Scientist: An arginine sits just before the terminal aspartate of our target, a Rap1a immunity protein domain-containing protein from Rhizobium. The binder is an antibody Fv, numbered sequentially along each chain.

Target: MCAGLLCLPGGPALSKEKKVEFTVGDMLDHADEPRWFSAIVGAGKGIEGANLVMEGTKRPTLYCPPRRLAVTGDQYVRILRGYVEKNPDLAKQEMGSYGWIMAEALADTFPCRD

Starting binder: VH: EVQLEQSGAELMKPGASVKISCKATGYTFTLGLVEWIKQRPGHSLEWIGEIVSLIDYIYYNEKVKGKVTFTADASSNTAYMQLSSLTSEDSAVYYCARTYEGRKYWGQGTTLTVSS VL: DIELTQSPATLSVTPGDSVSLSCRASQSVGNRLHWYQQKSHESPRLLIKYADQRQSGIPSRFSGSGSGTDFTLSINSVETEDFGVYFCQQLYSDTFTFGGGTKLDIK

Computed backbone of the complex, before any changes:
Amino acid sequence: MCAGLLCLPGGPALSKEKKVEFTVGDMLDHADEPRWFSAIVGAGKGIEGANLVMEGTKRPTLYCPPRRLAVTGDQYVRILRGYVEKNPDLAKQEMGSYGWIMAEALADTFPCRD
Amino acid sequence: EVQLEQSGAELMKPGASVKISCKATGYTFTLGLVEWIKQRPGHSLEWIGEIVSLIDYIYYNEKVKGKVTFTADASSNTAYMQLSSLTSEDSAVYYCARTYEGRKYWGQGTTLTVSS
Amino acid sequence: DIELTQSPATLSVTPGDSVSLSCRASQSVGNRLHWYQQKSHESPRLLIKYADQRQSGIPSRFSGSGSGTDFTLSINSVETEDFGVYFCQQLYSDTFTFGGGTKLDIK
Repeated sequence: MCAGLLCLPGGPALSKEKKVEFTVGDMLDHADEPRWFSAIVGAGKGIEGANLVMEGTKRPTLYCPPRRLAVTGDQYVRILRGYVEKNPDLAKQEMGSYGWIMAEALADTFPCRD
Repeated sequence: EVQLEQSGAELMKPGASVKISCKATGYTFTLGLVEWIKQRPGHSLEWIGEIVSLIDYIYYNEKVKGKVTFTADASSNTAYMQLSSLTSEDSAVYYCARTYEGRKYWGQGTTLTVSS
Repeated sequence: DIELTQSPATLSVTPGDSVSLSCRASQSVGNRLHWYQQKSHESPRLLIKYADQRQSGIPSRFSGSGSGTDFTLSINSVETEDFGVYFCQQLYSDTFTFGGGTKLDIK
């Protein structure tokens, strides 16, 4: 609610203030912070859930991790970071792209054995 | 044009150690999951295990624990398998394998001969 | 470990014959079974994944069927290029075992 509070113009205009986007690279640089760690792990867990739904309904899965492996939070971060390091243009994507980038990273790391 | 290129044939004495390499080239972005398979002459294929070096995930067939060690160099997309305390039972062709974009790629095989 | 028993060990046929190769698992593996072909001095080639899914580039004369413990690879009208050894592999357990192979020979 901003009705009783004026959104005044800030201090000196910053030439890139409106164009500075928090990127996937920035997210990874802060991945040790609880909120960014949780966001990355949440993406990984969400994609895992979707993968399990596909498997349970006998539809093609996105990726094929070893069944004995329970991917940990730290491992999701390493998977995303490793993929972005090999694809540096992805680091420049706005943060909202981290979900689909994580999906690609998981498929690259754990291709289906076919 | 994805290819797995393995190191050349090895002739070894019992008790020695050997390290076999498997380099991925082509359109692979990361090394990913790499499998190792053994085939002795006149025998079937034997799954040795798998590695995902990016996350320090390694699994060995229980029958080869203590015999084999998997490592990798992510910067060169190369996986390694070391066999220790070699015996004649280790004489075999060794393959690495990886799936990429729905296709399974195999190395050309590395023949290891262990003779006294 | 899950044992896979392939039968017959050797199958001698004339080109044009149709054949079925059997793979039996010591316990259920669901549909997690692959079929491979290996020709002399070559790496194995994946033919069929998940019991019945033919790989891209594999001729339609190859087909797979079965689930649980009993699996079949069928080759309709064998061609001379099909001779070699065929292996099944289970991907259900923690250790992915192979069958002993069926050698397909020219009669």

What meets that arginine?

Colleague: Target Arg113 pairs with heavy Glu50; I label binder residues heavy or light, so unlabelled ones are the target's. Heavy CDR-H2 also covers Leu69, Ile79 and Phe110, while light CDR-L3 meets Arg67 and Arg68. All structures and binding outcomes here are computed, not measured.

Scientist: Each trial alters the best design so far, the parent sequence. Is binding preserved with heavy I55V and light D94Y?

Colleague: No, predicted binding is reduced. Heavy Val55 still touches Gln75, Ile79 and Phe110, but light Tyr94 loses the aspartate's salt bridge and backbone hydrogen bond to Arg68. That seems the likelier cost, though neither swap is isolated.

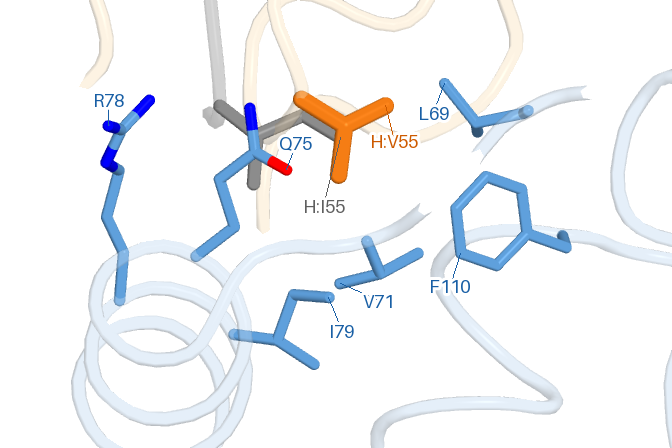
Heavy I55V near Leu69, Gln75, Ile79 and Phe110, with the old side chain gray, the new orange and target residues blue. Here and below, any dashes link polar atoms that lie close in one sampled model; only those that persist from model to model count as bonds in the text.

Scientist: Do heavy G32R and light F96Y weaken or strengthen the association?

Colleague: They weaken it sharply in the prediction, leaving no reliable pose. Heavy Gly32 lies beside Asp108 and Thr109, where arginine may not fit, but changing light Phe96 could also disturb its packing against Arg113.

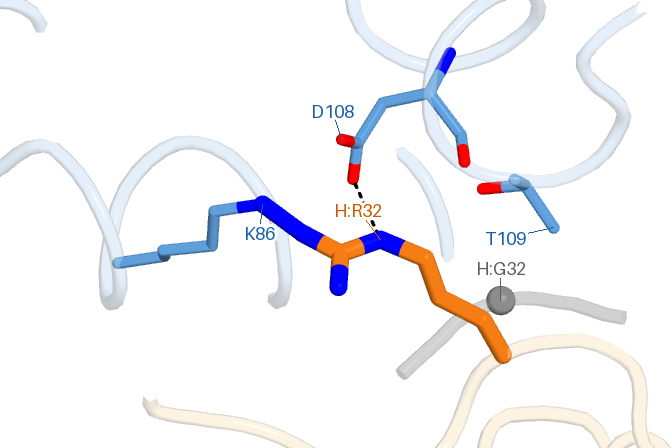
Heavy G32R near Lys86, Asp108 and Thr109.

Scientist: Evaluate light Q55M: better binder, worse or equivalent?

Colleague: A worse predicted binder. Light Gln55 in CDR-L2 only grazes Asp114, and the variant cannot be placed confidently. So faint a contact hardly explains the result.

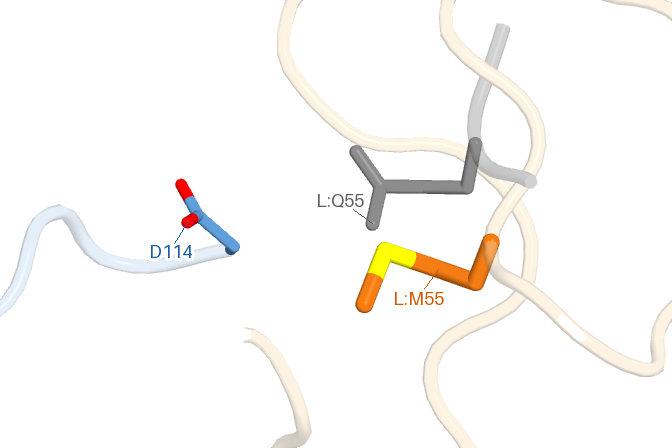
Light Q55M near Asp114.

Scientist: Would you keep or drop heavy L33Q with light L91Q?

Colleague: Drop them; modelled binding suffers. Heavy position 33 loses its packing on Pro66 and its backbone hydrogen bond with Thr109, perhaps because glutamine seats CDR-H1 less well. Light position 91 makes only glancing contacts either way.

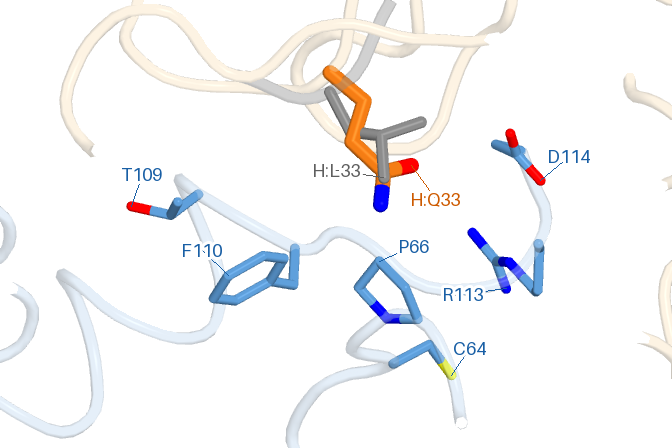
Heavy L33Q near Pro66, Thr109 and Phe110.

Scientist: Is binding preserved with heavy L54V and light Y92E?

Colleague: Preserved and improved, by prediction, so both enter the parent sequence. Light Glu92 keeps the backbone hydrogen bond to Arg67 and adds a salt bridge, plausibly suiting this basic loop. The smaller heavy Val54 leaves Gly82 but stays against Arg78 and Ile79. Either swap could contribute.

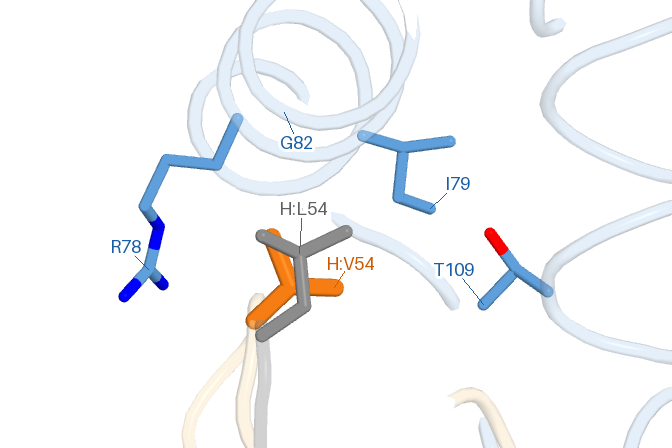
Heavy L54V near Arg78, Ile79 and Gly82.

Scientist: Do heavy T99R and light E92S weaken or strengthen binding?

Colleague: They greatly weaken computed binding, and the pose becomes uncertain. Serine cannot form light Glu92's salt bridge. Heavy Thr99 in CDR-H3 rests on Pro111, where arginine might crowd the loop or repel Arg113.

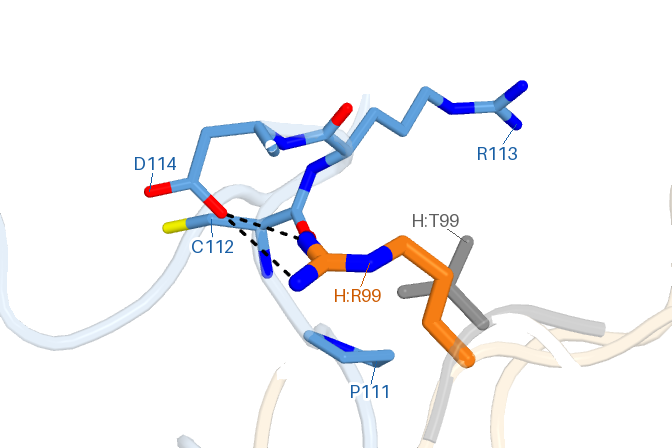
Heavy T99R near Pro111, Cys112, Arg113 and Asp114.

Scientist: Is the binder better, worse or equivalent with heavy Y59I and light Q53N?

Colleague: Far worse, as modelled. Heavy Ile59 scarcely reaches Arg68, where the tyrosine packs, and the shorter light Asn53 loses glutamine's hydrogen bond and packing with Arg113. Both may simply lack reach.

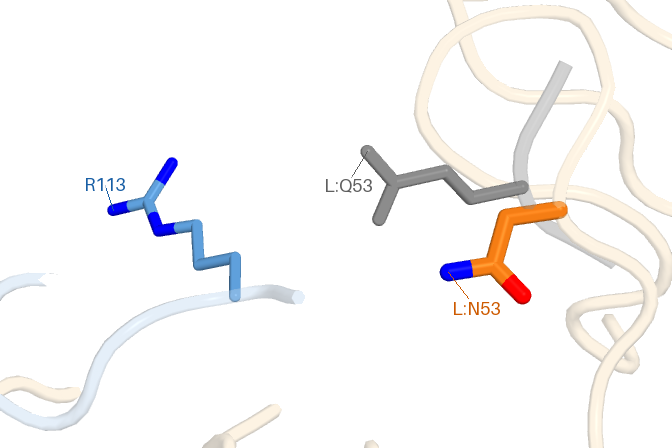
Light Q53N near Arg113.

Scientist: Would you keep heavy Y59M on its own?

Colleague: Drop it; predicted binding suffers badly, with no dependable pose. This isolates heavy Tyr59. Together with the isoleucine trial, it suggests that Arg68 prefers a flat aromatic neighbour to a merely hydrophobic one.

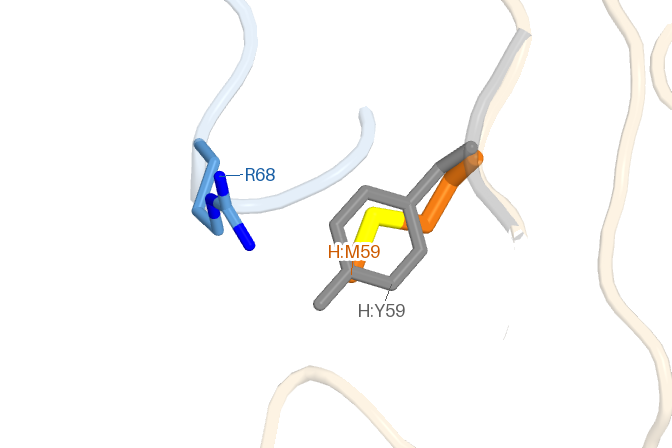
Heavy Y59M near Arg68.

Scientist: Does binding hold with light K49I and light F96V?

Colleague: No, it is predicted to fall steeply, and the placement is unresolved. Light Lys49, in the framework, packs against Arg113 despite their like charges and pairs with Asp114, a salt bridge isoleucine cannot make. Light Phe96 only brushes Arg68 here, though losing its ring may matter too.

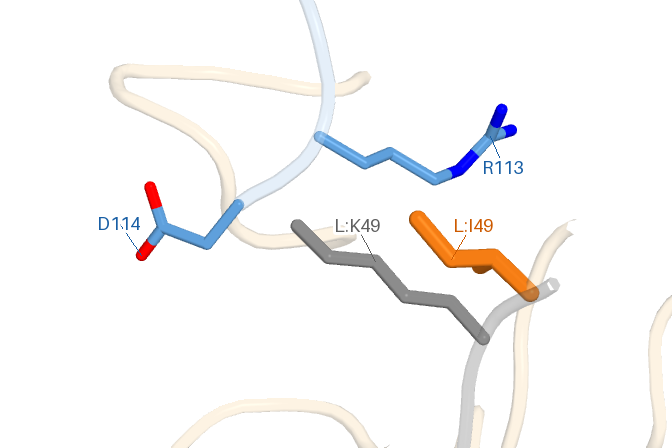
Light K49I near Arg113 and Asp114.

Scientist: Does heavy T30W weaken or strengthen the association?

Colleague: Neither, in the model, so the parent sequence stays. Heavy Trp30 still touches Lys86 but loses threonine's hydrogen bond to Asp108. Heavy Glu35 and Glu50 gain salt bridges to Arg113, which may compensate.

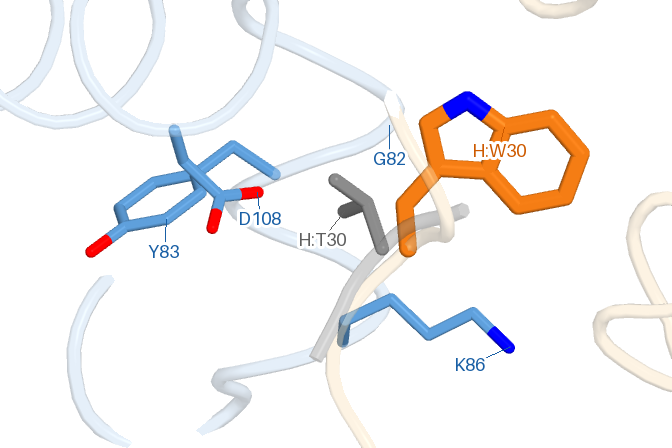
Heavy T30W near Gly82, Tyr83, Lys86 and Asp108.

Scientist: Evaluate heavy V34I with light Y50S: better, worse or equivalent?

Colleague: A far better predicted binder, and the new parent sequence. Light position 50 trades tyrosine's packing on Arg113 for a serine hydrogen bond to the Asp114 backbone. Heavy Leu33 and Glu35 now pack on Arg113, the latter with a salt bridge, so the smaller residue may let the target's tail settle in, despite some lost bonds to Arg68 and Glu55. Heavy position 34 makes no stable target contact but could help indirectly.

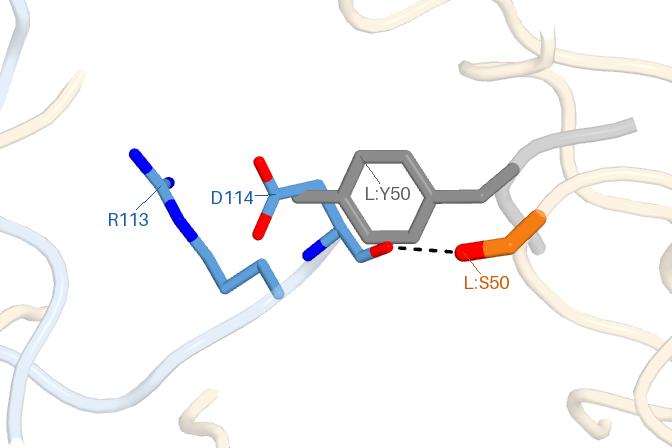
Light Y50S near Arg113 and Asp114.

Scientist: Keep or drop heavy E50A with heavy D56E?

Colleague: Drop them; expected binding suffers severely, and no trustworthy pose emerges. Alanine removes the charge that pairs heavy Glu50 with Arg113. Heavy Glu56 stays acidic, but its extra length may spoil the aspartate's pairing with Arg78.

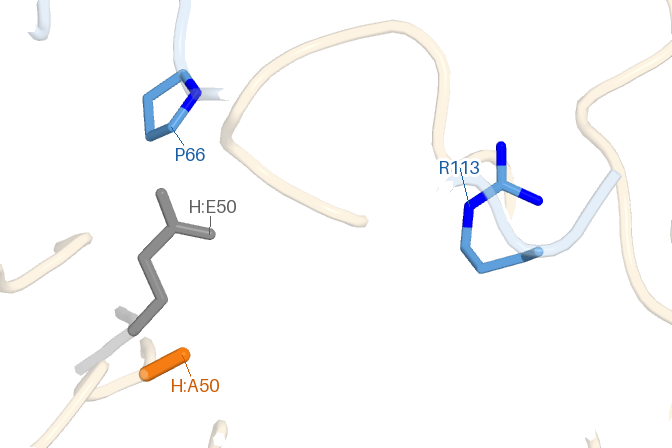
Heavy E50A near Pro66 and Arg113.

Scientist: Is binding preserved with heavy T28D?

Colleague: Preserved and improved in the prediction, so it joins the parent sequence. Heavy Thr28 has no lasting contact, whereas the aspartate packs against Lys86 and makes a backbone hydrogen bond with it. Heavy Tyr27 gains Asp108 as a partner and heavy Leu31 gains Gly82, while heavy Thr30 and Ala74 lose hydrogen bonds. An acid near the lysine may reseat CDR-H1, although no salt bridge appears.

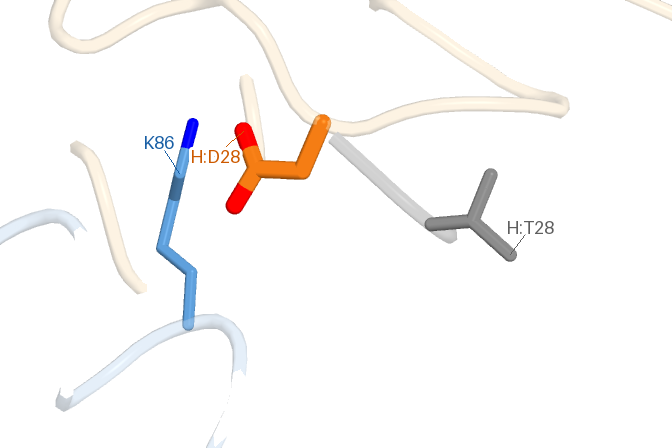
Heavy T28D near Lys86, with the old binder laid onto the new pose.

Scientist: Do heavy G32L and heavy Y57I weaken or strengthen binding?

Colleague: They weaken modelled binding greatly, leaving the pose in doubt. Heavy Tyr57 lies across Pro66, Arg68 and Leu69 and hydrogen-bonds to Arg68, a role isoleucine probably cannot fill. Leucine replacing heavy Gly32 may also crowd Thr109.

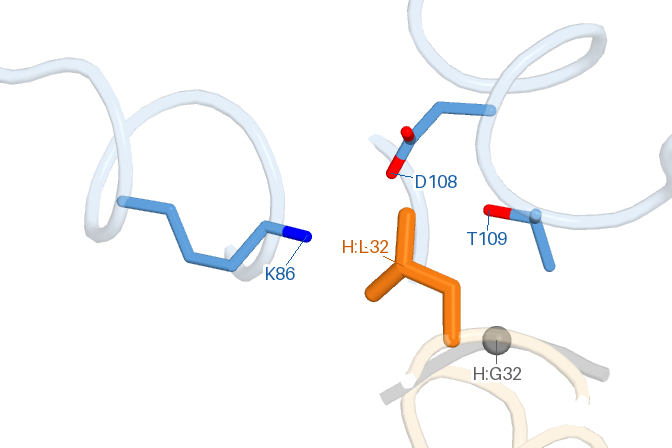
Heavy G32L near Lys86, Asp108 and Thr109, with the variant laid onto the earlier pose.

Scientist: How about heavy Y57Q with light E92L: better, worse or equivalent?

Colleague: Far worse, by prediction. Both positions lose their hold on the loop from Pro66 to Leu69, including the Arg67 salt bridge. The binder sits differently, with heavy Gln57 skimming Trp36 and light Leu92 skimming Pro34, suggesting that loop is an anchor.

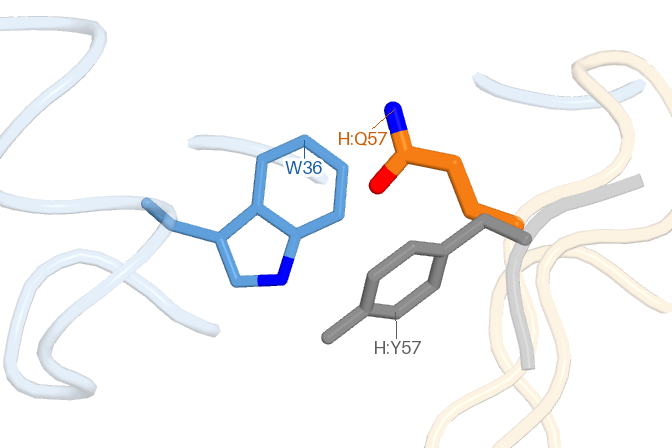
Heavy Y57Q near Trp36, with the old binder laid onto the new pose.

Scientist: Would you keep heavy R98Y with light S93L?

Colleague: Drop them; computed binding suffers. Heavy Arg98 holds Asp108 by both charge and backbone and rests on Pro111, while the uncharged tyrosine only grazes Asp108. Light position 93 is marginal before and after, so I suspect the lost arginine.

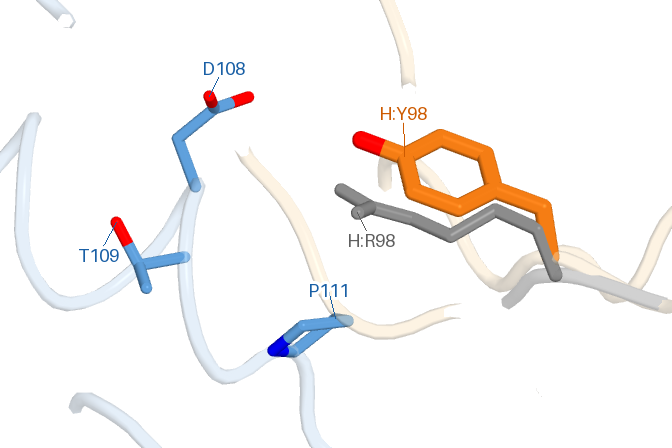
Heavy R98Y near Asp108, Thr109 and Pro111.

Scientist: Is binding preserved with heavy D28G and heavy G32L?

Colleague: No, predicted binding is much reduced, without a credible pose. Heavy position 28 gives up its side chain beside Lys86, and heavy position 32 again gains bulk beside Thr109. Every trial replacing that glycine fares badly, suggesting tight space, but each includes another swap.

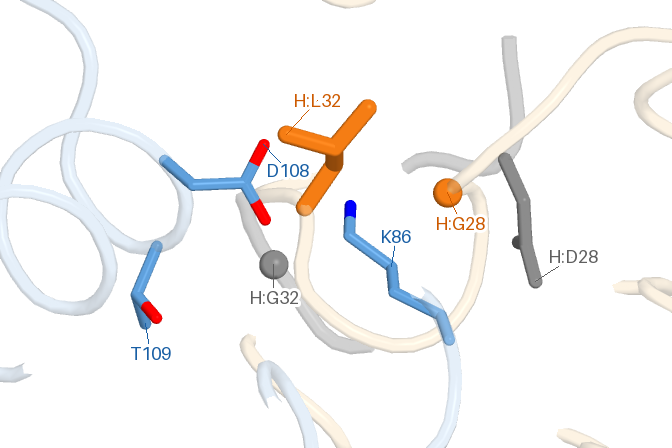
Heavy D28G and heavy G32L near Lys86, Asp108 and Thr109.

Scientist: Do heavy I55N and light E92W weaken or strengthen the association?

Colleague: They weaken it in the model, and the pose shifts. Polar heavy Asn55 leaves isoleucine's largely hydrophobic patch of Leu69, Gln75, Ile79 and Phe110. Light Trp92 loses the Arg67 bonds and merely brushes Pro34. Either loss could dislodge the binder.

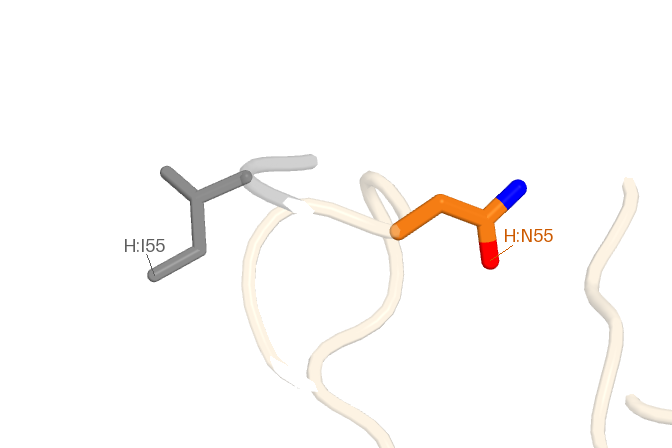
Heavy I55N, with the old binder laid onto the new pose and no target residue close enough to draw.

Scientist: Which design is best overall?

Colleague: The one carrying heavy T28D, V34I and L54V with light Y50S and Y92E. It is predicted to bind far better than the start, with a confidently modelled interface.

Final binder: VH: EVQLEQSGAELMKPGASVKISCKATGYDFTLGLIEWIKQRPGHSLEWIGEIVSVIDYIYYNEKVKGKVTFTADASSNTAYMQLSSLTSEDSAVYYCARTYEGRKYWGQGTTLTVSS VL: DIELTQSPATLSVTPGDSVSLSCRASQSVGNRLHWYQQKSHESPRLLIKSADQRQSGIPSRFSGSGSGTDFTLSINSVETEDFGVYFCQQLESDTFTFGGGTKLDIK

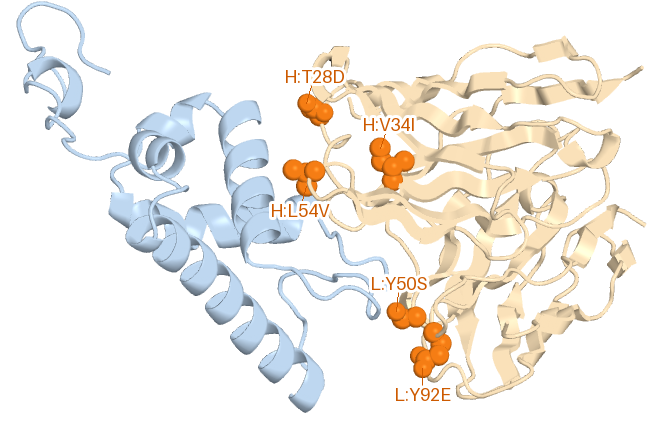
The final complex, with the target pale blue, the binder pale orange and side chains that differ from the start as orange spheres.

Scientist: So what does this target want?

Colleague: The predictions favor acids facing its basic residues: heavy Glu35 and Glu50 at Arg113, light Glu92 at Arg67, light Asp94 at Arg68, heavy Asp56 at Arg78 and heavy Asp28 near Lys86. Heavy Arg98 supplies the opposite charge for Asp108.

They also favor hydrophobic side chains at heavy 54 and 55 around Ile79, tyrosines at heavy 57 and 59 against Arg68, and heavy Leu33 along Thr109 and Pro111. Beside Asp114, they prefer light Lys49 and a small polar residue at light 50.

They argue against bulk at heavy Gly32, replacing those tyrosines with nonaromatic residues, putting polar groups on the hydrophobic patch and neutralizing the charged pairs. Most swaps come in pairs, so the clearest individual cases among these are heavy Tyr59 and heavy Asp28.